# Fitting an antibody to a DUF739 family protein

The target, a DUF739 family protein from Dysosmobacter, presents a chemically mixed site. Leucines and a tyrosine offer surfaces to pack against, but they lie among acidic, basic and hydroxyl-bearing side chains. A binder has to cover the greasy parts without burying a polar group unpartnered or crowding like charges together.

The binder is an antibody Fv, altered round by round, with each variant built on and compared with the best design so far. Both the structures and the verdicts on binding are computed, not measured.

Target sequence: MKIPRYGKLSARLRELGLSQTDLAYALHLSPGAISQRMQGNTAWNIEEMYRTMELCRISPEEMHIYFPDPATQRGRRSA

Starting design: VH: DVQLQESGPGLVKPSQSLSLTCTVTGYSITSAKFLNWIRQFPGNKLEWMGYITISGTTNYNPSLKSRISITRDTSKNQFFLQLNSVTTEDTATYYCAIRDGKKQYWGQGTLVTVSA VL: DIVLTQSPTIMSVSPGEKVTLTCSASSSVSNGDLYWYQQKPGSSPKVWIYSASNLASGVPARFSGSGSGTSYSLTISSMEAEDAASYFCLQKYNFPPTFGGGTKLELK

Folding the sequences together gives this model.
């Protein structure tokens, strides 16, 4: 059981009528690759983050809300 | 009012290229998430052909791979379809469509007949 | 490619009857990537239900969508004359997006 790191991004996608699959294909990634990023298991690169922000109309000032710093991530990871 | 209008030749000869323009009024295509082309064959079967995104990323139906190109001109508020090497099997009504979140806007469609 | 099967191809229904249209997928589809379209003769398709169960703007409340995995349904609680149209499901979960063959809903 984990608190999702990208829960705000997931909520934004739903608000906009977008699925993770929509995002995956817009980034030329597989749905599995996006799922791994959304779960916090693999890192986003900067190109992927900017393309996601374009698709989701996220401003640079809001980036930290949707792509939070891993060091400040509250979660239920195995310690 | 948002309006999409397909334009281009209604008759194309086999082996030639089909070129269509979608002209958009009442909505800026820079606001759209997906700019799509869809076609409907005789008998009403629908086929998604491809899209171009706000960032310029294209995705095409593999059945049309290498024959299809979708481009846009944001300054003219238009996006375009090119389908190369057409055959009579490409005869269909062609639609342009925009997806912006939960809303979709479709053109009226234009019939393109491929015939010698 | 995911094949979406819609049966029957034509359905005739009396006014006031409950209508259930089905869409069967050859493999599992996420609810967020399953859409329904309505198309009347001479017109382009219109989004009717998005993400399996959400009504598009302006769609009468007598419509509903349900299902998951490989089985999805569009239901009209009480058939009205204006509901006579062709209905198509679409999946955009597996690339490429694919449409069902459609069901033509006619008023008896």

H: and L: mark residues of the antibody's heavy and light chains, and residues without a prefix belong to the target. Numbering is sequential along each chain and follows no antibody scheme.

## Round 1: L:Asp33Arg

L:Asp33Arg is a large predicted loss for binding, and the variant yields no reliable pose. In CDR-L1, L:Asp33 hydrogen-bonds to Ser19 and Thr21 while sitting near the like-charged Asp22. Arginine might seem a better neighbour for Asp22, but it is much longer and cannot accept hydrogen bonds from those hydroxyls as a carboxylate can. That may explain the loss, though without a pose the cause is uncertain.

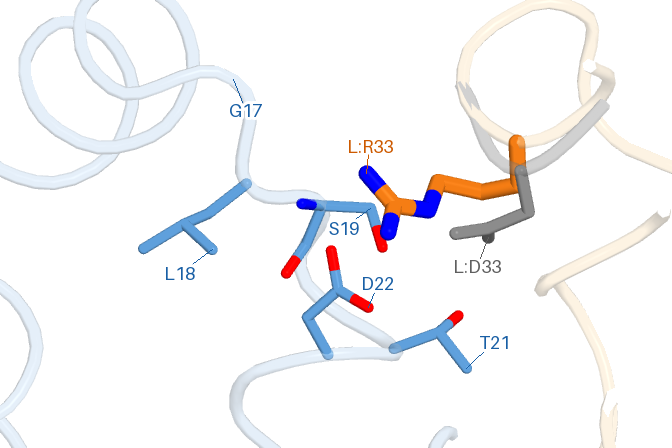
L:Asp33Arg laid onto the earlier design's pose near Ser19, Thr21 and Asp22, with the old side chain gray, the new one orange and target residues blue. Here and below, any dashes link polar atoms that lie close in one sampled model; the text counts only contacts that most of the models share.

## Round 2: H:Arg99Asn

In the H:Arg99Asn variant, the modelled bond with the target is weaker than in the best design so far. H:Arg99, in CDR-H3, forms a salt bridge with Asp22, whereas the shorter, neutral asparagine makes no lasting contact. A new hydrogen bond from the H:Thr30 backbone to Arg57 apparently cannot make up for the missing charge pair.

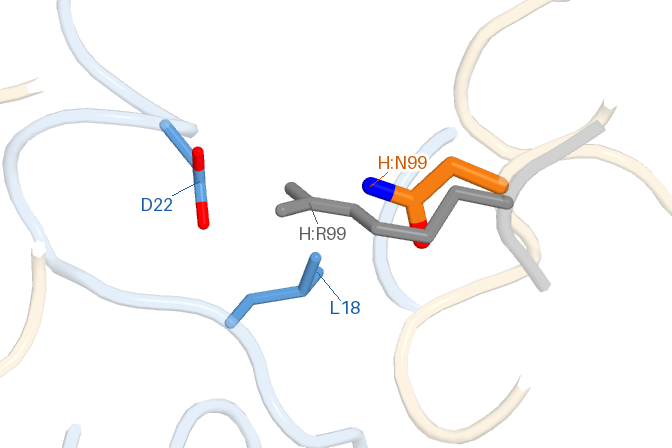
H:Arg99Asn with target Leu18 and Asp22.

## Round 3: L:Phe95Tyr

What L:Phe95Tyr does to predicted binding is improve it. Either ring at this CDR-L3 position rests against Tyr25, and the residue's backbone hydrogen-bonds to Tyr25 in both designs. The added hydroxyl finds no evident target partner, and the L:Tyr93 backbone loses its own bond to Tyr25, so the contacts do not explain the gain. L:Tyr95 is carried forward.

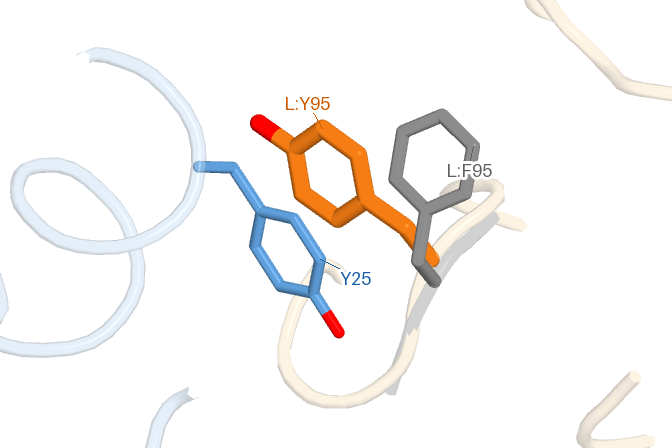
L:Phe95Tyr with target Tyr25.

## Round 4: H:Asp100Glu + L:Asp33Phe + L:Tyr95Phe

H:Asp100Glu + L:Asp33Phe + L:Tyr95Phe is a heavy loss for computed binding, with no dependable pose. The changes lengthen the CDR-H3 acid that pairs with Arg57, replace the partner of Ser19 and Thr21 with a nonpolar ring, and reverse round 3. Blame cannot be assigned to any one, although both variants lacking L:Asp33 have now failed to settle on the target.

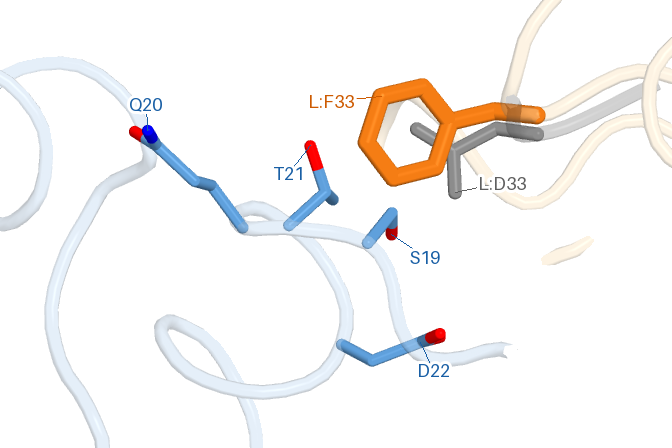
L:Asp33Phe laid onto the earlier design's pose near target Ser19, Gln20, Thr21 and Asp22.

## Round 5: L:Gly32Arg

In the L:Gly32Arg variant, the predicted bond is about as strong as in the best design so far. The CDR-L1 glycine only grazes Ser19. Arginine reaches the Leu18 backbone with a hydrogen bond but also brings its positive charge near Arg14, and the two effects may cancel. Elsewhere, H:Ile54 gains contact with Leu55. The change is set aside.

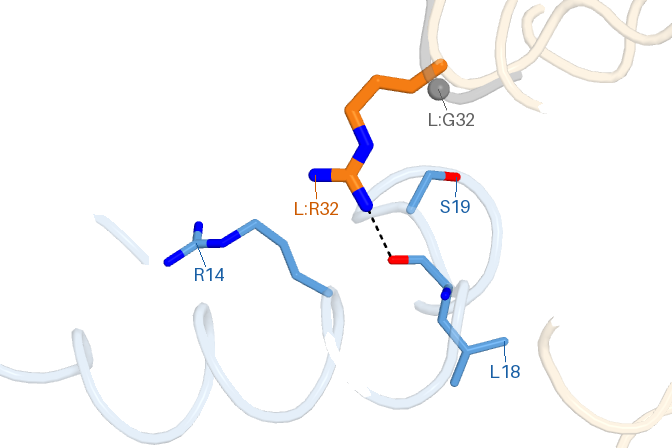
L:Gly32Arg with target Arg14, Leu18 and Ser19.

## Round 6: H:Thr53Pro

The computed effect of H:Thr53Pro is to reduce binding sharply. H:Thr53, in CDR-H2, merely brushes Ala26, and proline makes no persistent contact. So small a loss hardly accounts for the result. Proline restricts the backbone and removes an amide hydrogen, so it may disturb a loop whose other residues meet the target.

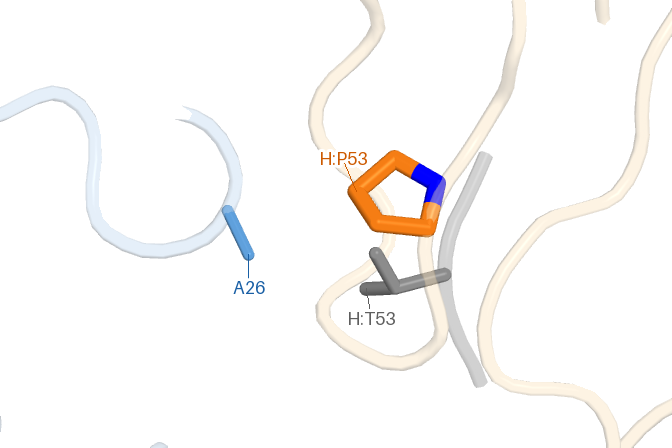
H:Thr53Pro with target Ala26.

## Round 7: H:Asn59Leu

H:Asn59Leu is a large loss for predicted binding. The CDR-H2 asparagine hydrogen-bonds to the backbone of Tyr25. Leucine, similar in size but nonpolar, can only lean against that residue, probably leaving a backbone group without a partner. New contacts from L:Asp33 to Thr21 and from L:Lys92 to Ser19 do not compensate.

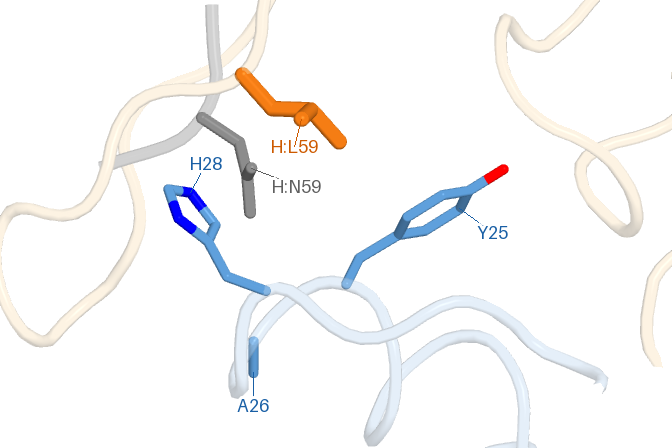
H:Asn59Leu with target Tyr25, Ala26 and His28.

## Round 8: L:Tyr95Glu

In the L:Tyr95Glu variant, the modelled bond is far weaker than in the best design so far. Glutamate keeps both the backbone hydrogen bond and the packing with Tyr25, and the L:Tyr93 backbone regains its bond there. However, H:Asn59 loses its hold on the Tyr25 backbone. A flexible, charged side chain is probably a poor substitute for a broad ring here, even when it touches the same residue.

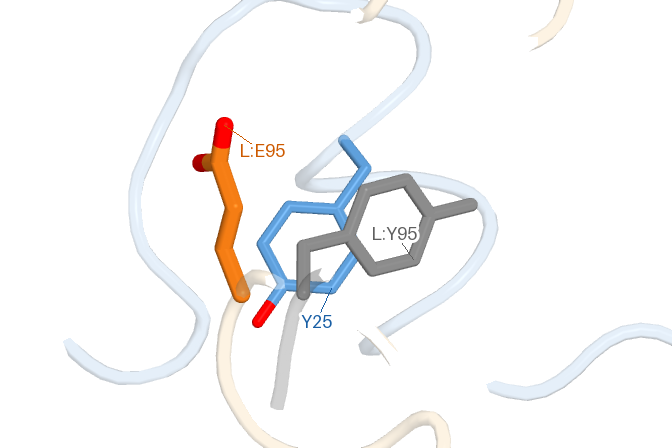
L:Tyr95Glu with target Tyr25.

## Round 9: H:Tyr51Ile

What H:Tyr51Ile does to expected binding is reduce it. The CDR-H2 tyrosine lightly touches Asp22, Tyr25 and Ala26, while isoleucine just reaches Tyr25. Nearby, H:Phe34 trades packing on Leu18 for Asp22, and H:Thr53 settles against Ala26. These shifts suggest that the large ring fills space and helps position its neighbours.

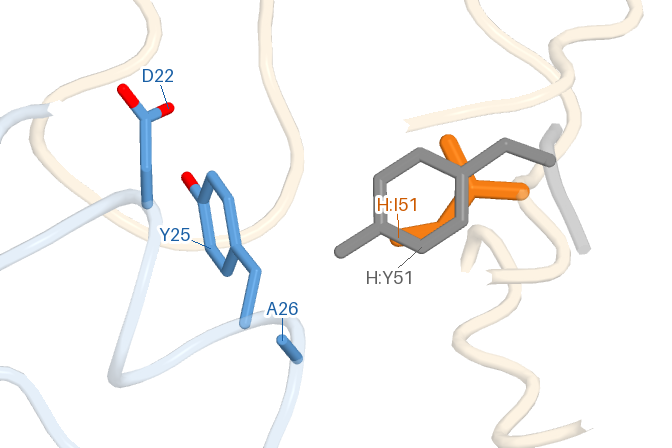
H:Tyr51Ile with target Asp22, Tyr25 and Ala26.

## Round 10: H:Lys33His + H:Thr57Asp + L:Gly32Arg

H:Lys33His + H:Thr57Asp + L:Gly32Arg is a predicted gain for binding. In CDR-H1, histidine keeps lysine's packing against Leu16, Leu18 and Leu55 and, being mostly neutral, removes a positive charge from beside Arg57. In CDR-H2, aspartate gives up threonine's contact with His28 and lies at the fringe of Ala26 and Arg51. L:Arg32 only skims Ser19 this time, and L:Asp33 gains packing on Thr21.

L:Gly32Arg alone made little difference in round 5, which points toward the heavy-chain changes, but neither is tested separately. All three are carried forward.

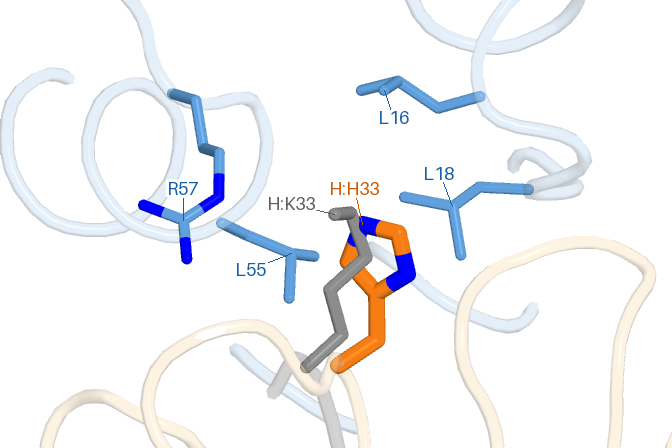
H:Lys33His with target Leu16, Leu18, Leu55 and Arg57.

## Round 11: H:Lys102Tyr

In the H:Lys102Tyr variant, the computed bond is about as strong as in the best design so far. Both side chains at this CDR-H3 position lie against Gly17, and tyrosine adds a hydrogen bond to the Arg14 backbone. H:Ile54 gains packing on Leu55, while L:Asp33 loses it on Thr21. The new bond may do little more than replace one with water, and H:Lys102 stays.

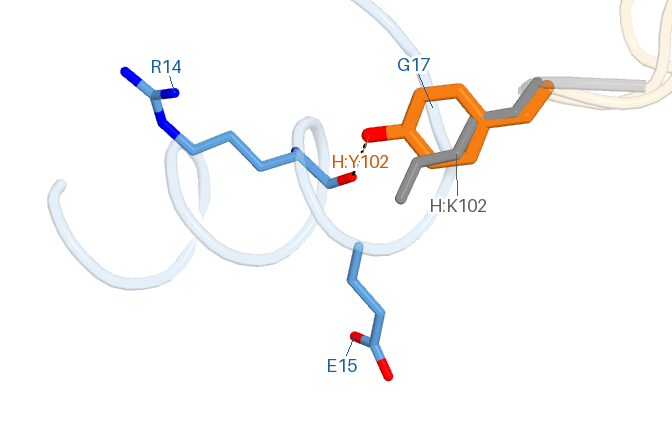
H:Lys102Tyr with target Arg14, Glu15 and Gly17.

## Round 12: H:Leu35Ser

The predicted effect of H:Leu35Ser is to improve binding. Neither side chain at this CDR-H1 position keeps any contact with the target. Yet H:Ile54 now packs against Leu55, and H:Asn59 against His28. The smaller residue may let the loops settle differently, although the H:Ile54 contact also appeared in neutral rounds and is not a sufficient explanation. H:Ser35 is carried forward.

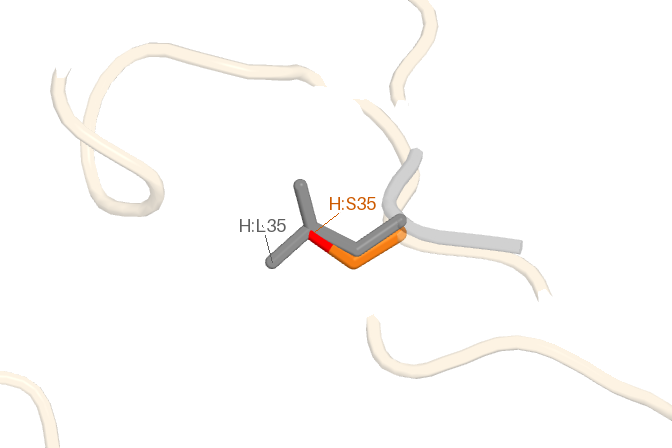
H:Leu35Ser, with no target residue close enough to be drawn.

## Round 13: H:Ser31Gly

H:Ser31Gly is binding-neutral in the prediction. This CDR-H1 residue hydrogen-bonds to Arg57 through its backbone, which glycine does equally well. The side chain appears dispensable, but removing it brings no advantage, so H:Ser31 remains.

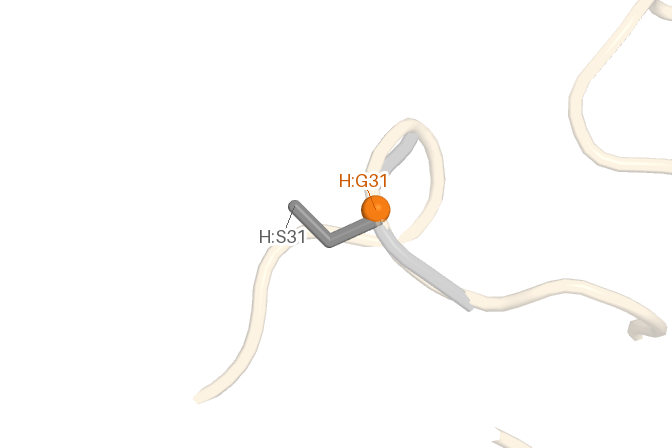
H:Ser31Gly, with no target residue close enough to be drawn.

## Round 14: L:Tyr93Trp

In the L:Tyr93Trp variant, the expected bond is roughly as strong as in the best design so far. The CDR-L3 tyrosine makes glancing contact with Thr21, Tyr25 and Pro31. The larger tryptophan packs against Thr21 and Pro31, and its backbone hydrogen-bonds to Tyr25. Why these extra contacts bring no benefit is unclear, and the change is not kept.

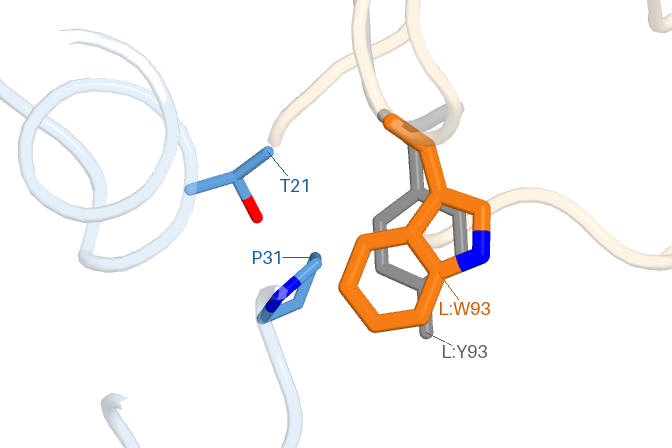
L:Tyr93Trp with target Thr21 and Pro31.

## Round 15: H:Tyr51Asn

What H:Tyr51Asn does to modelled binding is reduce it. Tyrosine's light contacts with Tyr25 and Ala26 disappear, and H:Asn59 shifts its packing from His28 to Tyr25. Even a new salt bridge between H:Asp57 and Arg51 does not offset this. Since nonpolar isoleucine and polar asparagine both fall short, the ring's size and shape probably matter more than polarity.

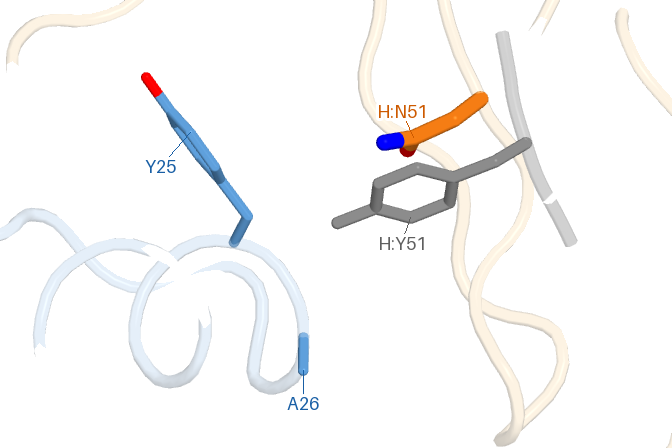
H:Tyr51Asn with target Tyr25 and Ala26.

## The resulting design

The best design overall comes from round 12 and carries H:Lys33His + H:Leu35Ser + H:Thr57Asp + L:Gly32Arg + L:Phe95Tyr. It is predicted to bind far better than the starting design, and its interface is modelled with confidence.

Final design: VH: DVQLQESGPGLVKPSQSLSLTCTVTGYSITSAHFSNWIRQFPGNKLEWMGYITISGDTNYNPSLKSRISITRDTSKNQFFLQLNSVTTEDTATYYCAIRDGKKQYWGQGTLVTVSA VL: DIVLTQSPTIMSVSPGEKVTLTCSASSSVSNRDLYWYQQKPGSSPKVWIYSASNLASGVPARFSGSGSGTSYSLTISSMEAEDAASYFCLQKYNYPPTFGGGTKLELK

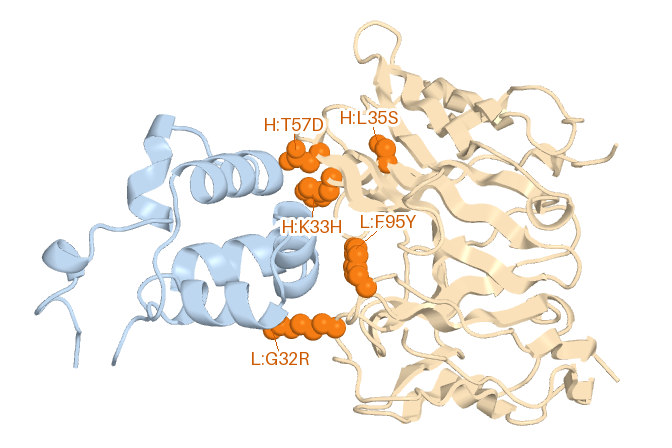
The whole final complex, with the target pale blue, the binder pale orange and side chains that differ from the start as orange spheres.

## What this target wants from a binder

The predictions favor a close chemical match to the stretch from Ser19 to Tyr25. Ser19 and Thr21 suit a short hydrogen-bond acceptor, L:Asp33, despite the nearby Asp22. Asp22 calls for positive charge, supplied by H:Arg99 and also by L:Lys92, which was never varied. Tyr25 is best served by an aromatic ring at L:95, preferably tyrosine, a polar amide at H:59 to bond with its backbone, and the bulk of H:Tyr51 alongside.

Around Leu18, Leu55 and Arg57, the favored design packs with H:His33 and pairs charges through H:Asp100, though neither contribution is isolated. Behind the contact surface, serine is preferred to leucine at H:35.

The predictions argue against bulky replacements for L:Asp33, losing the charge at H:99, leucine at H:59, an acid at L:95, smaller side chains at H:51 and proline at H:53. Added contacts at L:32, L:93 and H:102 bring no clear predicted gain on their own, so preserving the matched partners around Asp22 and Tyr25 comes first.